Student: The target is CutA1, a divalent ion tolerance protein from Coraliomargarita: MSTGLCIGWTTIGSESAACELARELIACGLVACVQLEGPVRSMYKWDGRLCDEVEWRLMLKFAEAQSEAVEAKILHLHPYVTPEWVVVRADQVSLQYLNWVLGE

The starting binder is a nanobody: QVQLQESGGGLVQAGGSLRLSCAASERNLDDYAVGWFRQAPGREREFLAQIKLSNDLPYYAESVKDRTTISRDNAKNTVYLEMNNLNADDTGIYFCAASRNQPGFSAPNYKYWGQGTQVTVSS

Modelled complex:
Amino acid sequence: MSTGLCIGWTTIGSESAACELARELIACGLVACVQLEGPVRSMYKWDGRLCDEVEWRLMLKFAEAQSEAVEAKILHLHPYVTPEWVVVRADQVSLQYLNWVLGE
Amino acid sequence: QVQLQESGGGLVQAGGSLRLSCAASERNLDDYAVGWFRQAPGREREFLAQIKLSNDLPYYAESVKDRTTISRDNAKNTVYLEMNNLNADDTGIYFCAASRNQPGFSAPNYKYWGQGTQVTVSS
């Protein structure tokens, strides 16, 4: 059963850039919360090459109704050409927290 | 199939400034990013800055962001790197690089590379 709360993740190449992105997302009113985690080590293949980078992860909480706007803002503000953007819907949220995220 | 040519290197006095140019062979690079790296002898290439060409969004490595500017002149199909307050540690070969699907800033994320231009900072 969907609560209408979404969680999204992206990563970026420095803590200062992560903080700047988080502040912009909060300031525009699209997300209720941004949590920063890092450093994380990102290992992946691209164009047949092993890439190994230190990044900072952003976790965003927002209303499902805002999901398209949040994605557009992330893709616009993010310095990567192909940034990570992965979203899940929360199945269970405590009622008061959910009301706060949804603006109720 | 993107060819990149750096220019503007040479000898610079400590405390001085430089402006490097990266001319691209292709006109339609709006979904690309162009970055600048440098390489001191015996060291790995170091990311300095990038500009996302779809919206001219710059991004700078922390170590140089207070003295570095990246910009684009679309009419000349050229990306510029300006650096101020140079010191001996800035000596090295400077490369421009481009990628369409770049998911990070490490050197392996960039598919196309220029030949490099030498910058030497003297005291």

Tutor: Every structure and binding outcome here is a computed prediction, not a measurement.

Student: Numbering the nanobody sequentially, take arginine in place of Ser106 and threonine in place of Asn109, in CDR3. Both original residues hydrogen-bond to target Glu53, and Asn109 also to Tyr44. Does this weaken or strengthen binding?

Tutor: It weakens predicted binding and leaves no reliable placement. The polar contacts around Glu53 may need particular side-chain lengths. The starting design remains the parent, the one we build on.

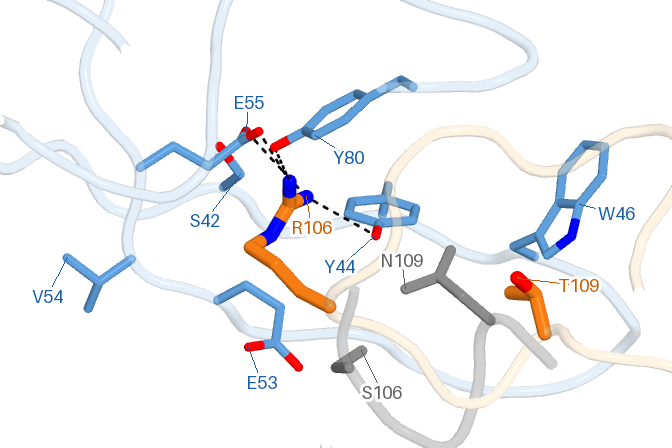
Arginine in place of Ser106 and threonine in place of Asn109 near target Tyr44 and Glu53, with old side chains gray, new ones orange and target residues blue. In every panel, a dashed line is a polar contact in that particular model; only those that persist from model to model count as bonds in the text.

Student: Next is asparagine in place of Gln102 and histidine in place of Phe105. Gln102 pairs backbones with target Val81 and Thr82; Phe105 rests on Pro79 and Tyr80 and bonds to Glu53 through its backbone. Better, worse or the same?

Tutor: Far better in the prediction, so this becomes the parent. Asn102 keeps the Thr82 pairing and lies against target Trp46 and Val81, while His105 hydrogen-bonds to Tyr80. A shorter amide and a polar ring may fit better, though their effects cannot be separated.

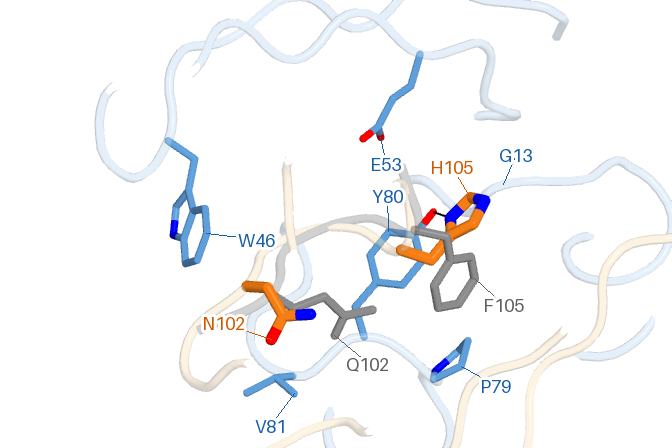
Asparagine in place of Gln102 and histidine in place of Phe105, near target Trp46, Tyr80 and Val81.

Student: Would valine in place of Leu57 and isoleucine in place of Pro108 compromise the hold? Leu57, in CDR2, touches target Leu77 and Pro79, and Pro108's backbone bonds to Arg49.

Tutor: Yes, severely, by prediction, and the binding position becomes uncertain. Valine has less reach, and losing proline may loosen CDR3.

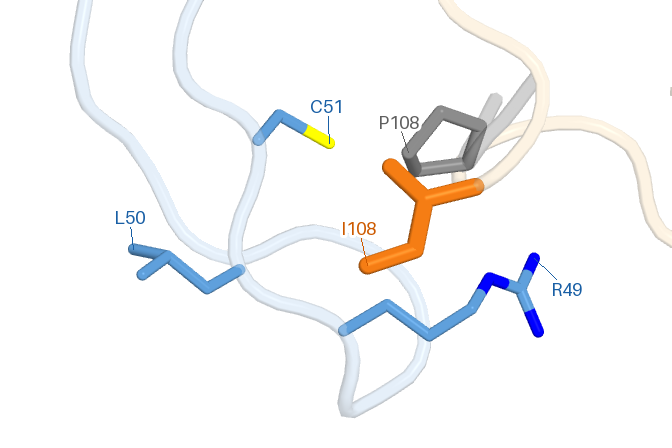
Isoleucine in place of Pro108, overlaid on the parent's pose near target Arg49.

Student: Asn102 sits against target Trp46 and Val81, while Tyr110 only grazes Trp46 and Arg49. True or false: with isoleucine in place of Asn102 and glutamine in place of Tyr110, the nanobody binds less well.

Tutor: True, it is predicted to bind far less well, with no dependable pose. Branching at 102 may disturb backbone pairing, or Tyr110 may support the loop's shape.

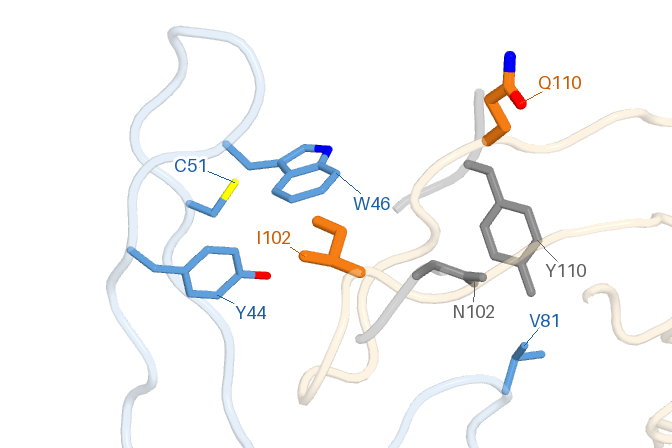
Isoleucine in place of Asn102 and glutamine in place of Tyr110, near target Trp46 and Val81.

Student: Say whether glutamine in place of Asn55 and lysine in place of Asn101 hurt or help. Asn55 hydrogen-bonds to target His76, and Asn101's backbone to Trp46 and Thr82.

Tutor: They hurt badly in the model, which settles on no clear arrangement. Both side chains lengthen, perhaps overshooting sites suited to a short amide.

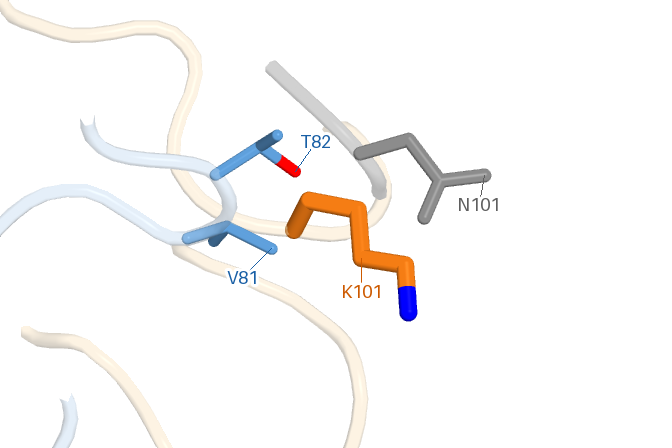
Lysine in place of Asn101, overlaid on the parent's pose near target Val81 and Thr82.

Student: Pro103 lies against target Tyr44 and Trp46, and Asn109 bonds to Tyr44 and Glu53. Do arginine in place of Pro103 and glutamine in place of Asn109 leave binding better or worse?

Tutor: Better, as computed, and this is the new parent. Arg103 keeps the aromatic contacts, and Gln109 keeps its hydrogen bonds while also resting against Glu53. Arginine's long stem and flat tip plausibly suit those rings, but either mutation could be responsible.

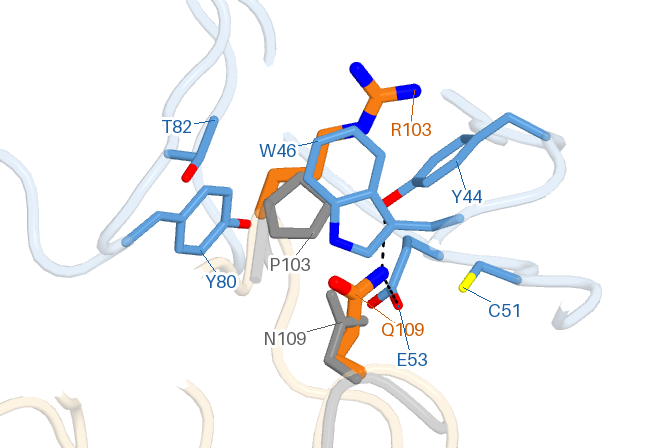
Arginine in place of Pro103 and glutamine in place of Asn109, near target Tyr44, Trp46 and Glu53.

Student: Do tyrosine in place of Lys52 and phenylalanine in place of Asn102 weaken or strengthen binding? Lys52 bonds to the target backbone at Leu75, His76 and His78, and Asn102 at Val81 and Thr82.

Tutor: They greatly weaken predicted binding, and no trustworthy pose emerges. Lysine's amine suits the carbonyls at a helix end, a role tyrosine probably cannot fill. Phenylalanine may also crowd its site.

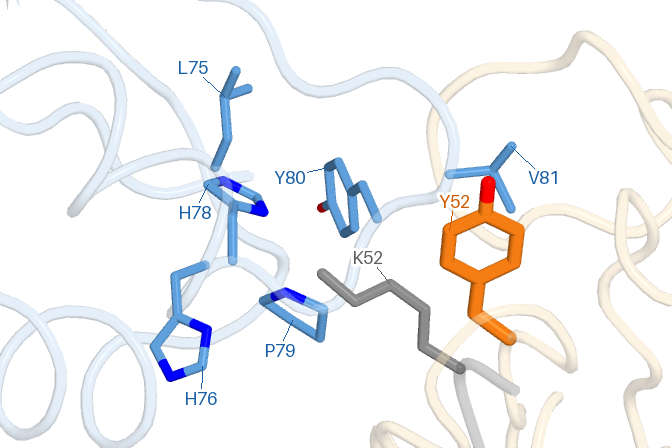
Tyrosine in place of Lys52, near target Leu75, His76 and His78.

Student: What about proline in place of Arg103 and leucine in place of Gln109? Arg103 covers target Tyr44 and Trp46; Gln109 bonds to Tyr44 and Glu53. Better, worse or the same?

Tutor: Much worse in the prediction, with the placement unresolved. Earlier parents accommodated Pro103, so suspicion falls on leucine, whose side chain cannot hydrogen-bond.

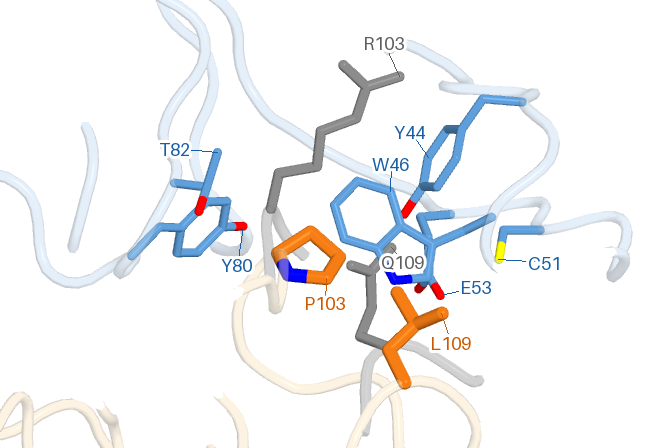
Proline in place of Arg103 and leucine in place of Gln109, near target Tyr44, Trp46 and Glu53.

Student: Would valine in place of Arg103 and phenylalanine in place of Pro108 compromise the hold? They would replace the residues lying on target Trp46 and Arg49, respectively.

Tutor: Yes, the predicted loss is large. Val103 still meets the rings and Phe108 meets Arg49, but the backbone bond to Arg49 goes, as do bonds from binder His105 and Gln109 to target Glu53. The loop probably shifts.

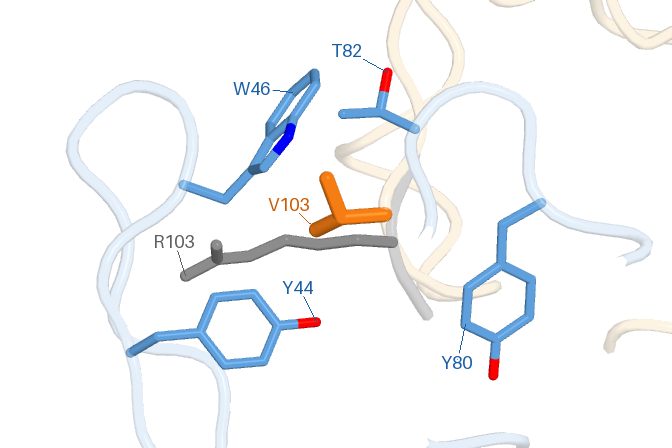
Valine in place of Arg103, near target Tyr44, Trp46 and Thr82.

Student: Leu57 contacts target Leu77, while Arg100 just brushes Val81. True or false: serine in place of Leu57 and leucine in place of Arg100 make a poorer binder.

Tutor: True, far poorer as modelled, and without a credible pose. Serine gives up hydrophobic contact, though Arg100 could matter in ways its contacts don't show.

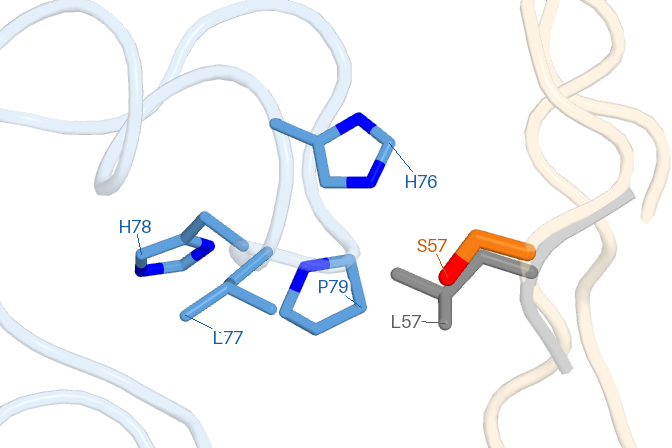
Serine in place of Leu57, near target Leu77 and Pro79.

Student: Do valine in place of Leu57 and serine in place of Gly104 hurt or help? Leu57 leans on target Leu77, and Gly104 only skims Tyr44, Glu53 and Tyr80.

Tutor: They hurt predicted binding. Ser104 gains a hydrogen bond to target Glu53, but binder His105 loses its own, and Val57 hardly reaches Leu77. The new bond apparently cannot offset the losses.

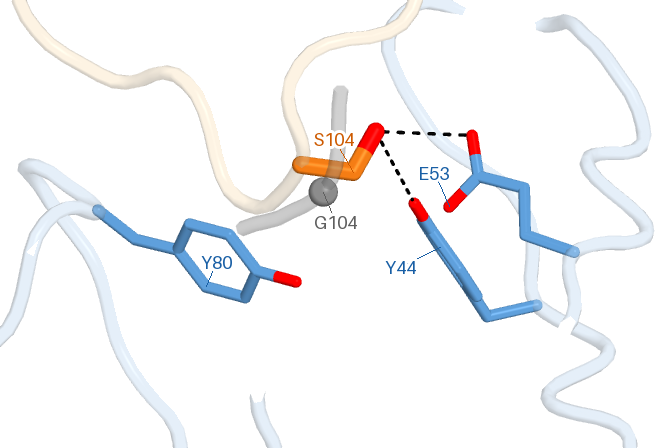
Serine in place of Gly104, near target Tyr44, Glu53 and Tyr80.

Student: Do tyrosine in place of Leu57 and glutamine in place of Pro108 leave binding better or worse? The old residues rest on target Leu77 and Arg49.

Tutor: Far worse, by prediction. Tyr57 touches target Leu77 and Pro79 and bonds to Leu77's backbone, but Gln108 loses its grip on Arg49. Each design replacing Pro108 has suffered, suggesting its rigidity matters, though none changes it alone.

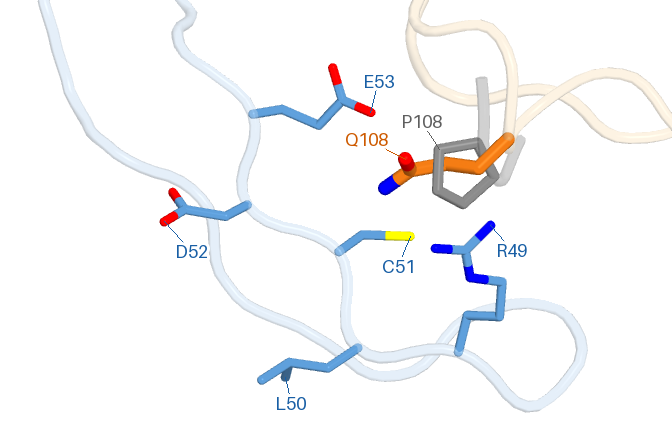
Glutamine in place of Pro108, near target Arg49, Leu50 and Cys51.

Student: Do alanine in place of Asn102 and phenylalanine in place of Arg103 weaken or strengthen binding? Asn102 bonds to target Val81 and Thr82, and Arg103 lies over Tyr44 and Trp46.

Tutor: They weaken it sharply in the model. Backbone pairing and ring contacts survive, but Asn102's side-chain bond to Val81 goes, along with CDR3 backbone bonds to target Glu53 and Arg49. The disturbance seems to spread along the loop.

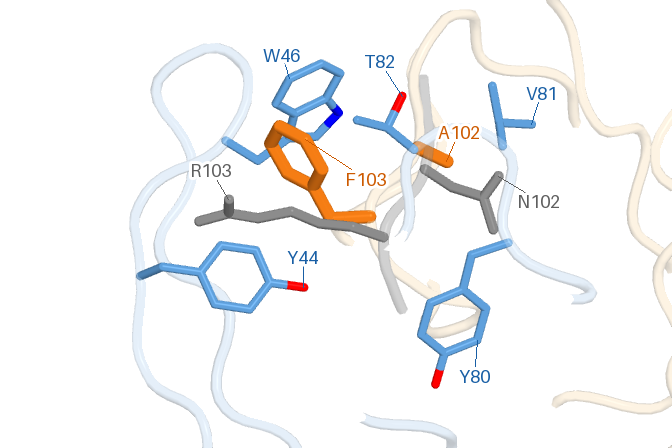
Alanine in place of Asn102 and phenylalanine in place of Arg103, near target Tyr44, Trp46 and Val81.

Student: Consider histidine in place of Asn55, which bonds to target His76, and isoleucine in place of Asn102, which bonds to Val81 and Thr82. Better, worse or the same?

Tutor: Predicted to be much worse. His55 keeps the bond to His76's backbone but loses the one to its side chain. Ile102 touches Val81 without hydrogen-bonding to it, so nonpolar contact seems a poor substitute.

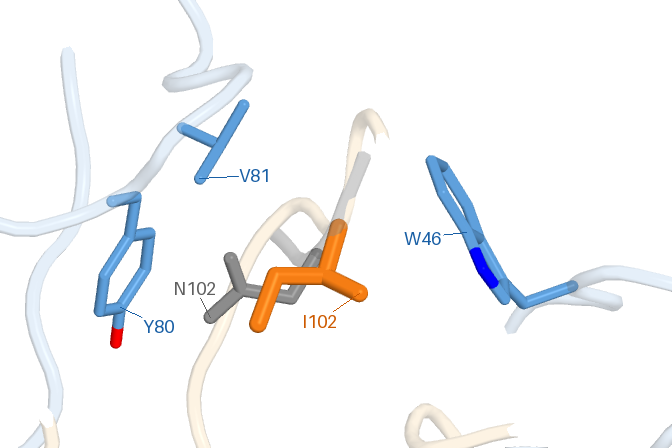
Isoleucine in place of Asn102, near target Trp46, Tyr80 and Val81.

Student: Would threonine in place of Leu57 and valine in place of Tyr59 compromise the hold? Leu57 touches target Leu77; Tyr59 touches Ala17 and Pro79 and bonds to Ser14's backbone.

Tutor: Yes, the computed hold loosens. Both new residues touch target Pro79, but their predecessors' other contacts disappear. They are probably too short to cover this patch.

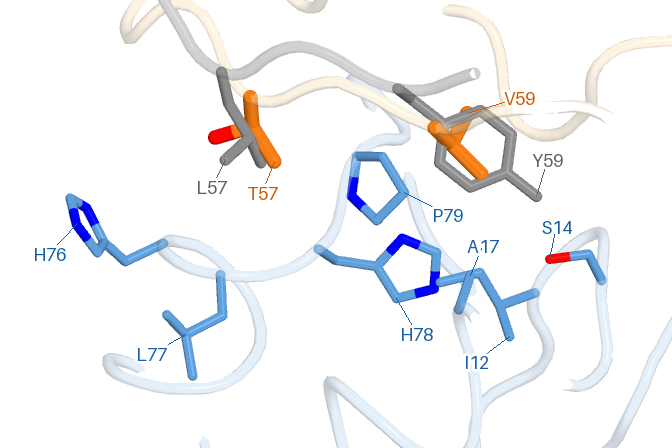
Threonine in place of Leu57 and valine in place of Tyr59, near target Ala17, Leu77 and Pro79.

Student: Asn102 bonds to target Val81 and Thr82, while His105 touches Tyr80 and bonds to Glu53 through its backbone. True or false: restoring glutamine in place of Asn102 and phenylalanine in place of His105 makes binding weaker.

Tutor: True, predicted binding falls. Gln102 keeps the bonds and Phe105 lies on target Pro79 and Tyr80, but the Glu53 bond goes, as do binder contacts with Ser14. This agrees with the earlier gain from the opposite exchange.

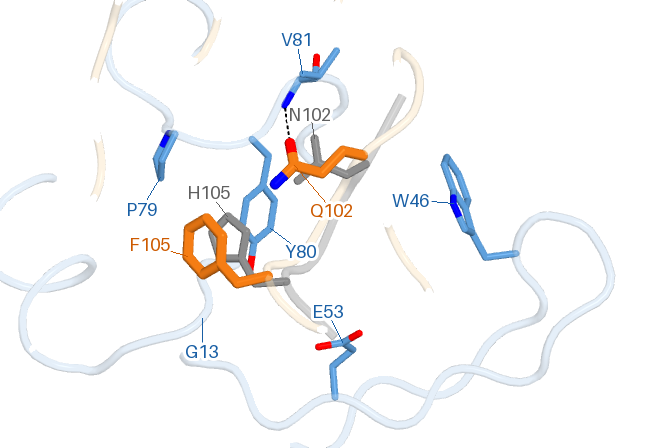
Glutamine in place of Asn102 and phenylalanine in place of His105, near target Pro79, Tyr80 and Val81.

Student: Say whether leucine in place of Tyr59 and tyrosine in place of His105 hurt or help. Tyr59 contacts target Ser14, Ala17 and Pro79, and His105 contacts Glu53 and Tyr80.

Tutor: They help predicted binding, making this the parent. Leu59 settles on target Pro79 and Tyr80. Tyr105 lies along Gly13, Glu53 and Val54, keeping the Glu53 bond and adding one to Val54's backbone. The pair may divide the surface more effectively.

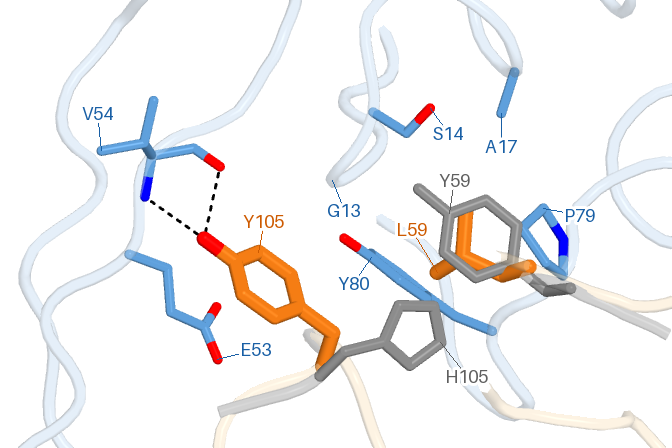
Leucine in place of Tyr59 and tyrosine in place of His105, near target Gly13, Val54, Pro79 and Tyr80.

Student: In this parent, Arg103 covers target Tyr44 and Trp46 and forms salt bridges with Glu55 and Glu84; Tyr105 lies along Gly13, Glu53 and Val54. Do proline in place of Arg103 and arginine in place of Tyr105 leave binding better or worse?

Tutor: Far worse as predicted, with no convincing placement. Proline cannot form those salt bridges, and arginine may not reproduce tyrosine's fit.

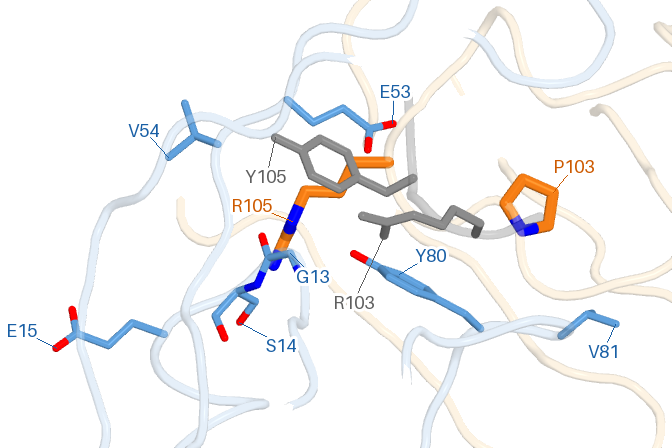
Proline in place of Arg103 and arginine in place of Tyr105, overlaid on the parent's pose near target Gly13, Glu53 and Val54.

Student: Which design is best overall, and what does this target want?

Tutor: The one carrying Leu59, Asn102, Arg103, Tyr105 and Gln109, predicted to bind far better than the start, with a confidently modelled interface: QVQLQESGGGLVQAGGSLRLSCAASERNLDDYAVGWFRQAPGREREFLAQIKLSNDLPLYAESVKDRTTISRDNAKNTVYLEMNNLNADDTGIYFCAASRNNRGYSAPQYKYWGQGTQVTVSS

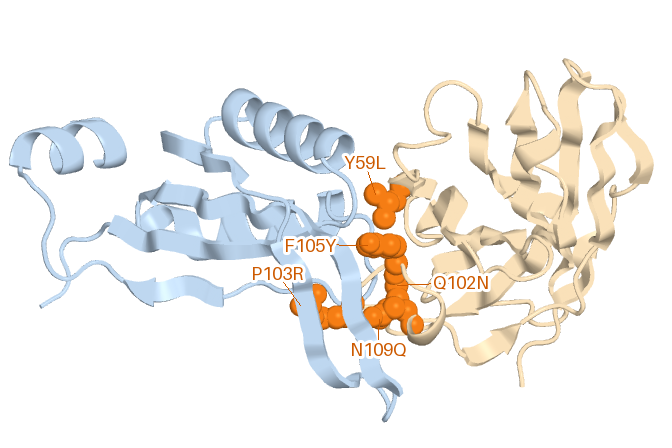
The whole final complex, with the target pale blue, the binder pale orange and side chains that differ from the start as orange spheres.

Tutor: In CDR2, the predictions favor Lys52 and Asn55 bonding to the target backbone around His76, and leucines at 57 and 59 covering target Leu77 through Tyr80. In CDR3, they favor asparagine at 102 along target Val81 and Thr82, and arginine at 103 over Tyr44 and Trp46, within reach of Glu55 and Glu84. They also favor tyrosine at 105 reaching target Val54, Ser106 and Gln109 bonding to Glu53, and Pro108 beside Arg49.

They disfavor shortening the binder's side chain at 57, putting nonpolar residues at 102 or 109, and replacing Pro108. Since the mutations come in pairs, each single-position preference remains an inference.